A binder for this site faces a mixed chemical problem: the helices and adjoining loops expose greasy side chains among hydroxyls and charged groups, several of them acidic. Covering the greasy parts risks stripping water from the polar ones, which then need new partners. The target is a SiaC family regulatory phosphoprotein domain-containing protein from Verrucomicrobiota, possibly just one domain of it.

Target sequence: MSPLEIPATDYTPHVFEDSKTGVIWFKGEAYPENASAYFQPIMEWMRSRIGEKQPLKLAFSLDYLNTSSTKALLDLLALLEAYHQQGGKVSVIWYYQSDLEVMKETGEELLHDFSLPRLLEPLGRLT

Starting nanobody: QVQLQESGGGLVQPGGSLRLSCAASGTDGGLFNMGWYRQAPGKERELVASISFLGSLKYAESVEGRFTISRDNVKNTLYLQMNSLKPEDTAMYYCRDRIFKSWGQGTQVTVSS

Predicted structure:
Amino acid sequence: MSPLEIPATDYTPHVFEDSKTGVIWFKGEAYPENASAYFQPIMEWMRSRIGEKQPLKLAFSLDYLNTSSTKALLDLLALLEAYHQQGGKVSVIWYYQSDLEVMKETGEELLHDFSLPRLLEPLGRLT
Amino acid sequence: QVQLQESGGGLVQPGGSLRLSCAASGTDGGLFNMGWYRQAPGKERELVASISFLGSLKYAESVEGRFTISRDNVKNTLYLQMNSLKPEDTAMYYCRDRIFKSWGQGTQVTVSS
């Protein structure tokens, strides 16, 4: 099975699996003209990993989402929630820039109705 | 930006029914996490009913069994069916998109004999 790698464009994020950690990253902005078509291969890749009962660890570092990309993301989270409910290993980290409270609030609301394990983390924190 | 417009309020006698509508524009993805809120004079705005993206429903205890929230993603419209109305239901009713934090202008519901 090929690793996931979708380069960023001006309107779409870099989506890739980090080969060292297995984390699937979504980095950048998401406002494609056709969000359904853009996200379709990502959804198919996820379903294949679910069929193989593999762990899924996702990390989001998004600066902007339009309404159709928000829908596609909710569809993805619903797919992950269903896997979690069947005993699948799923986790989500939602990163946000510490000066972008809107993106923190967006992450909170998107994840609020799901039970899958999650963490929201500000970027640039020193600990 | 998501924009919301409520309609369907009015004056009704106790025991009567109304159906509120909330038309959404500025969305090409449909409706997600939505809610109806109300504010009576001198009171804080309170959640009346909510519907999640997955269709999970929540109602305030004072309206459960009498009110029904629903949505139509073909029309991008949120509904609140209000049955067995009581004077205590008198309020300005607001539609909210909970992801994008948008509010409508409100529609007045008045229940009096």

All structures and binding outcomes here are computed, not measured. Numbering runs sequentially along each chain, without an antibody scheme. Each step mutates the binder's baseline, the best design so far.

## Step 1: Positions 27, 52 and 100

Changing T to Y at position 27, S to R at 52 and F to N at 100 sharply decreases predicted affinity. In the baseline, binder T27 (CDR1) touches target T67, S52 (CDR2) touches target D113, and F100 (CDR3) covers target T67 and T70. The variant has no reliable pose, so its contacts are unknown.

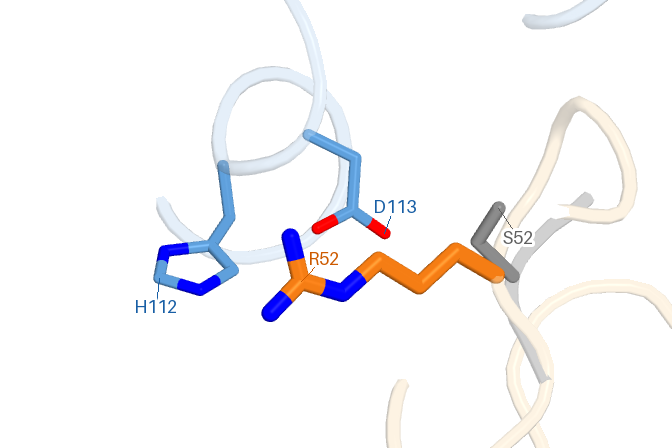
S to R at position 52 near target H112 and D113, overlaid on the earlier pose, with the old side chain gray, the new orange and target residues blue. Dashes in these pictures mark polar contacts in a single prediction; the text follows the consensus of the predictions, so the two can differ.

## Step 2: Positions 29, 53 and 54

G to F at position 29, F to Y at 53 and L to H at 54 are strongly disfavored by the calculation. Binder F53 originally lies against target K71, L74 and D75, and L54 against target F114. Added bulk at 29 or polarity at 54 could interfere, but no dependable pose emerges to tell us.

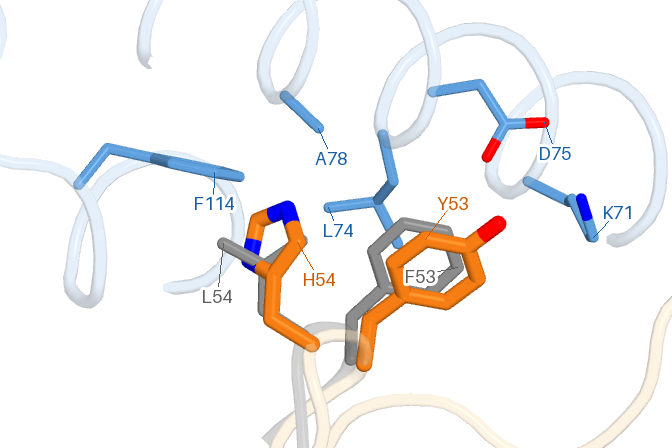
F to Y at position 53 and L to H at 54, overlaid on the earlier pose, near target K71, L74, D75, A78 and F114.

## Step 3: Positions 27, 52 and 98

With T to Y at position 27, S to R at 52 and R to L at 98, predicted affinity increases, and all three carry forward. Binder R52 takes over the salt bridge to target E109 from R98, hydrogen-bonds to target H112 and packs against target D113. A long cation plausibly suits this acidic corner. Binder L98 now rests against target E109, while Y27 only grazes target T67. Elsewhere, binder S56 gains a hydrogen bond to target D113, and D28 loses bonds to target T67 and S68.

Step 1 shares two of these mutations, suggesting that losing F100 is costly, that R52 needs R98 removed, or both.

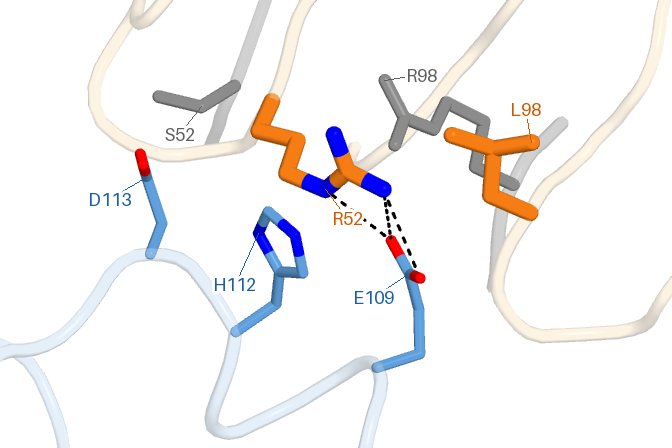
S to R at position 52 and R to L at 98, with target E109, H112 and D113.

## Step 4: Positions 32 and 52

Predicted affinity decreases greatly with F to L at position 32 and R to P at 52. Binder L32 keeps the phenylalanine's contacts with target T70, K71 and L74. Proline, however, loses the salt bridge and hydrogen bond and scarcely reaches target D113, making it the likelier cause.

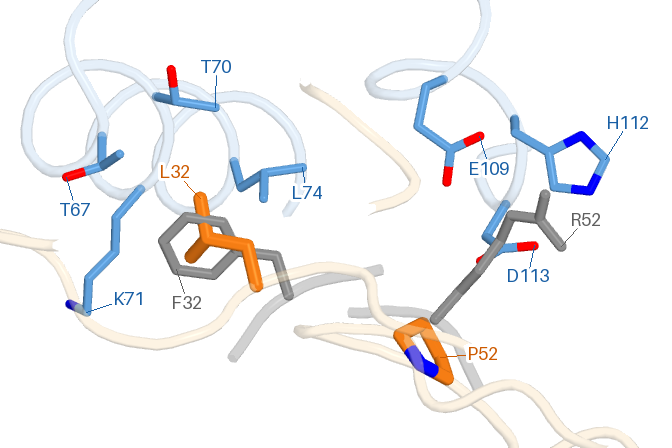
F to L at position 32 and R to P at 52, with target T70, K71, L74, E109, H112 and D113.

## Step 5: Positions 32 and 52

The calculation strongly disfavors F to Y at position 32 with R to T at 52. The variant cannot be placed confidently. Tyrosine may bring an unwelcome hydroxyl toward target L74, and threonine lacks the charge that paired with target E109.

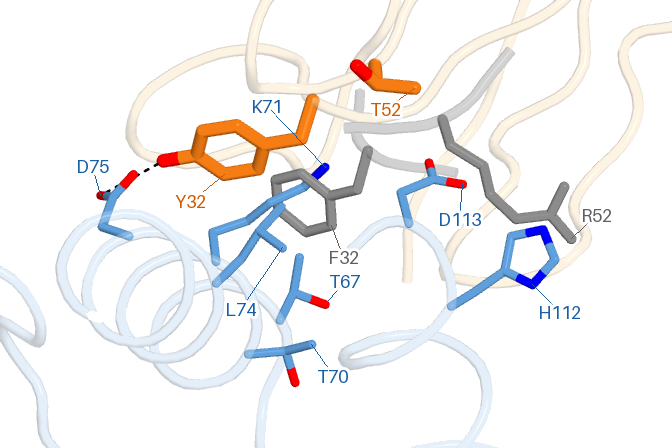
F to Y at position 32 and R to T at 52, with target T70, K71, L74, H112 and D113.

## Step 6: Positions 26 and 33

G to R at position 26 and N to T at 33 bring a large decrease in predicted affinity. Binder G26 had a backbone hydrogen bond to target T67, and N33 bonded to target E109. Either could be disrupted, but the pose is too uncertain to say.

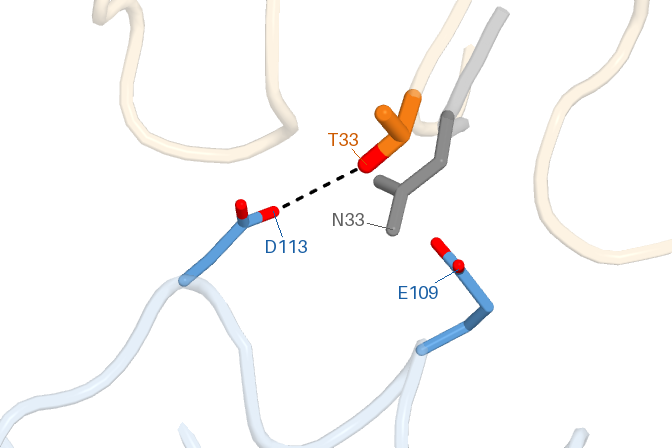
N to T at position 33, with target E109 and D113.

## Step 7: Positions 52 and 54

R to K at position 52 with L to G at 54 is heavily disfavored by the calculation, and no trustworthy pose results. Lysine keeps the charge but lacks arginine's broad, flat hydrogen-bonding group. Glycine removes the side chain that touched target F114.

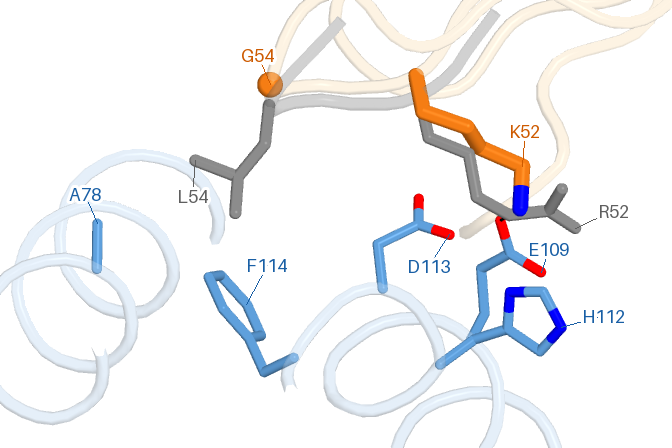
R to K at position 52 and L to G at 54, with target E109, H112, D113 and F114.

## Step 8: Positions 32, 52 and 100

Combining F to Y at position 32, R to T at 52 and F to Y at 100 decreases predicted affinity steeply. The binder again lacks a convincing pose. The extra hydroxyl at 100 does not rescue the pair from step 5.

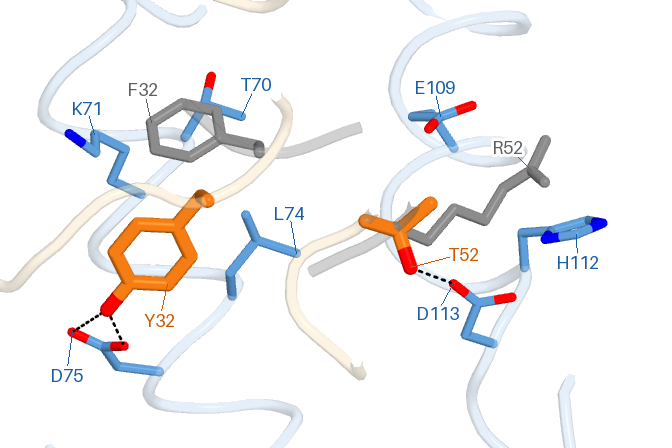
F to Y at position 32 and R to T at 52, with target K71, L74, E109, H112 and D113.

## Step 9: Positions 53 and 54

F to Y at position 53 with L to G at 54 is favored by the calculation and becomes the baseline. Binder Y53 keeps target L74, trades contact with target K71 for D75 and A78, and hydrogen-bonds to D75. A ring with a polar tip seems suited to a leucine beside a carboxylate. Binder G54 gives up target F114, and F32 loses target T70.

Neither mutation is isolated, but their success here casts suspicion on their partners in steps 2 and 7.

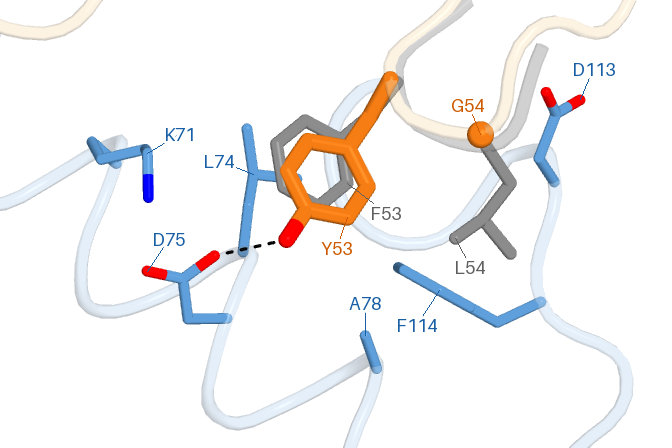
F to Y at position 53 and L to G at 54, with target K71, L74, D75, A78 and F114.

## Step 10: Position 29

G to T at position 29 decreases predicted affinity. Where glycine only brushed target K71, threonine packs against target S68 and K71. The added contact does not explain the loss; perhaps CDR1 needs glycine's backbone freedom.

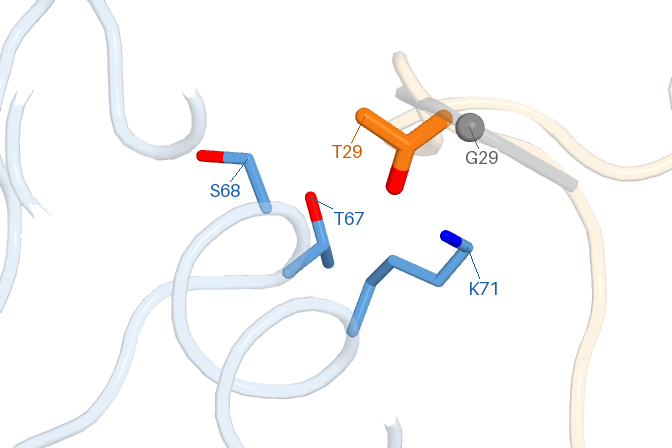
G to T at position 29, with target T67, S68 and K71.

## Step 11: Positions 32, 33 and 98

Together, F to D at position 32, N to H at 33 and L to F at 98 are strongly disfavored by the calculation. No reliable pose is found. Aspartate puts a charge where a ring covered target K71 and L74, probably a costly exchange, while the other mutations alter two neighbors of target E109.

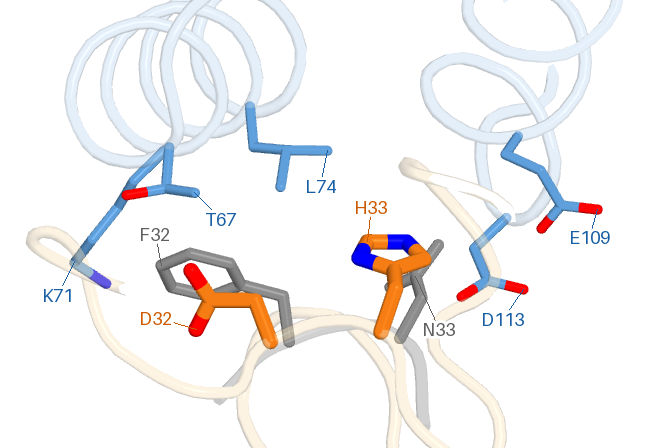
F to D at position 32 and N to H at 33, with target K71, L74 and E109.

## Step 12: Position 32

On its own, F to L at position 32 greatly increases predicted affinity and joins the baseline. Leucine keeps target K71 and L74 and recovers T70, while binder D28 gains a hydrogen bond to target S68. The smaller hydrophobic side chain may let CDR1 settle more snugly. This further implicates proline in step 4, although the baseline differs.

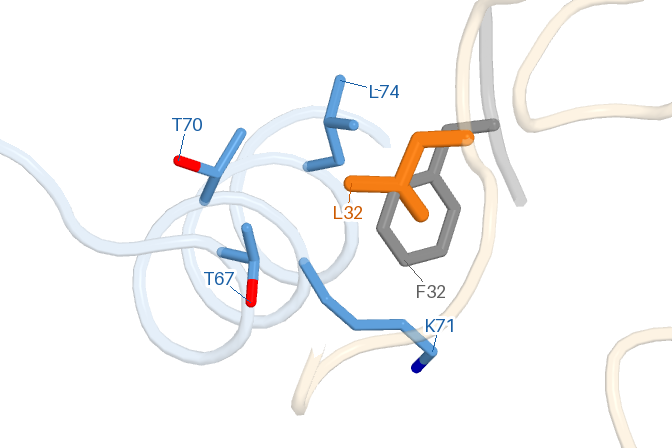
F to L at position 32, with target T67, T70, K71 and L74.

## Step 13: Positions 98, 99 and 100

Predicted affinity decreases markedly with L to F at position 98, I to R at 99 and F to W at 100. Binder F98 still touches target E109. Binder R99 hydrogen-bonds to target T67 and T70 but abandons isoleucine's packing on target E109 and L110. Binder W100 moves from target T67 to V102, and N33 loses its bond to target E109. The new hydrogen bonds apparently cannot repay these losses.

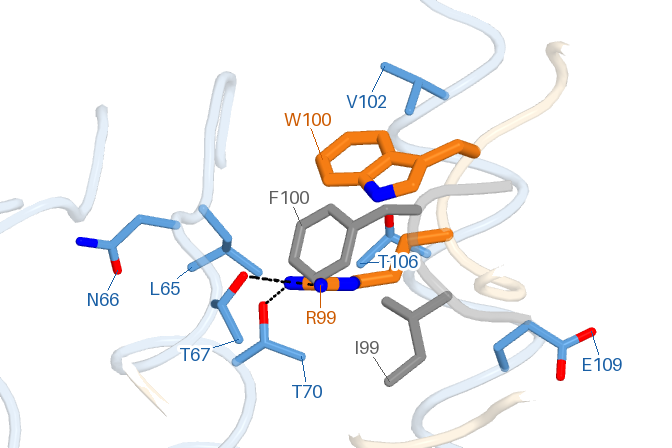
I to R at position 99 and F to W at 100, with target T67, T70, V102 and E109.

## Step 14: Position 52

Reverting R to S at position 52 is strongly disfavored by the calculation. Serine hydrogen-bonds to target D113, but the links to target E109 and H112 vanish. This single mutation isolates arginine's value, which probably comes from both reach and charge.

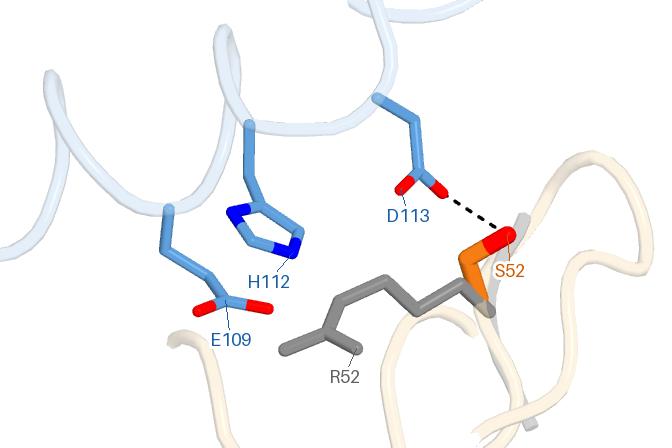
R to S at position 52, with target E109, H112 and D113.

## Step 15: Positions 28, 29 and 52

D to H at position 28, G to T at 29 and R to T at 52 decrease predicted affinity substantially. Binder H28 loses aspartate's hydrogen bonds to target T67 and S68. Binder T29 trades a backbone bond to target T67 for packing on S68 and K71, and T52 holds only target D113. Polar contacts thin out in both loops, so the blame cannot be apportioned.

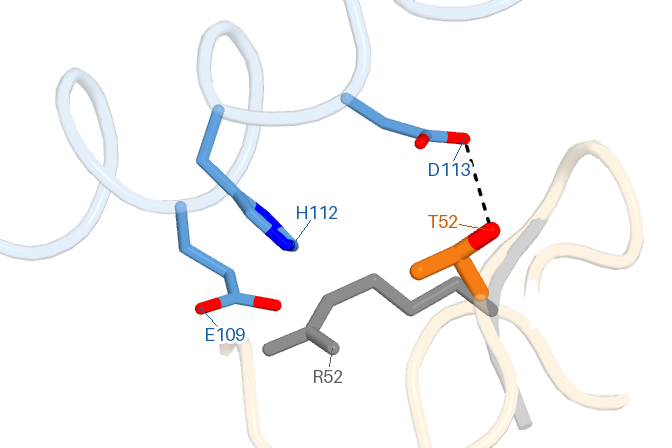
R to T at position 52, with target E109, H112 and D113.

## Step 16: Position 53

Y to A at position 53 causes a large decrease in predicted affinity. Alanine hardly reaches target L74 and loses both packing and hydrogen bonding with target D75. The side chain clearly matters, though this cannot separate ring from hydroxyl.

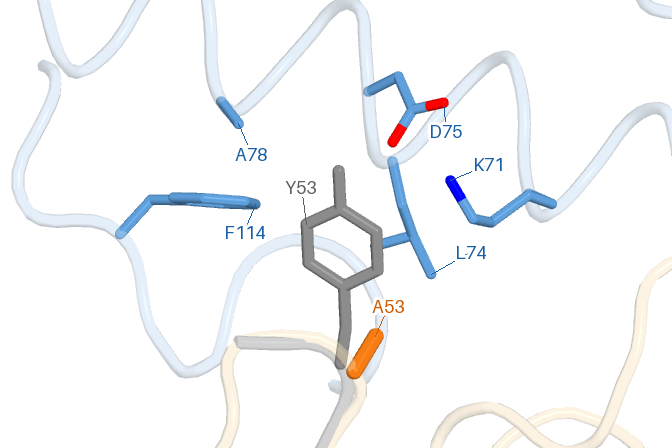
Y to A at position 53, with target L74, D75 and A78.

## What the target wants

The best design comes from step 12 and carries Y27, L32, R52, Y53, G54 and L98. Its modelled interface is confident, and its predicted affinity is far above that of the start.

Final nanobody: QVQLQESGGGLVQPGGSLRLSCAASGYDGGLLNMGWYRQAPGKERELVASIRYGGSLKYAESVEGRFTISRDNVKNTLYLQMNSLKPEDTAMYYCRDLIFKSWGQGTQVTVSS

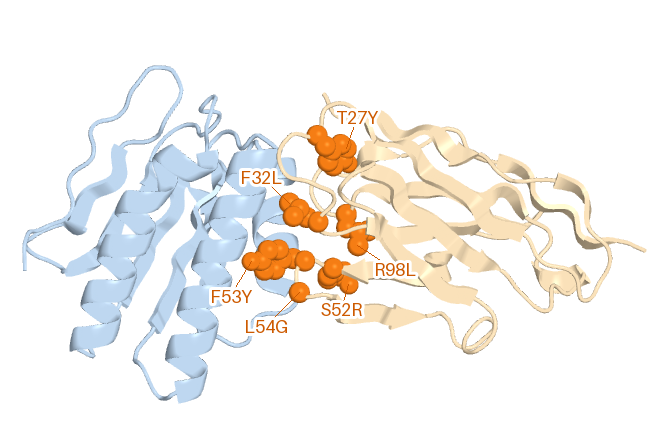
The final complex, with the target pale blue, the binder pale orange and side chains that differ from the start as orange spheres.

The predictions most clearly favor three binder residues: a compact hydrophobic leucine at 32 against target T70, K71 and L74; arginine at 52 spanning target E109, H112 and D113; and tyrosine at 53 bridging target L74 and D75. With less direct evidence, they favor keeping binder D28 bonded to target T67 and S68, N33 bonded to target E109, and hydrophobic side chains at 98 to 100. Contact with target F114 appears dispensable.

The calculations argue against replacing the arginine at 52, truncating 53 or adding a side chain at 29. Polar groups at 32 and bulkier CDR3 residues also fare poorly, though only in combination with other mutations.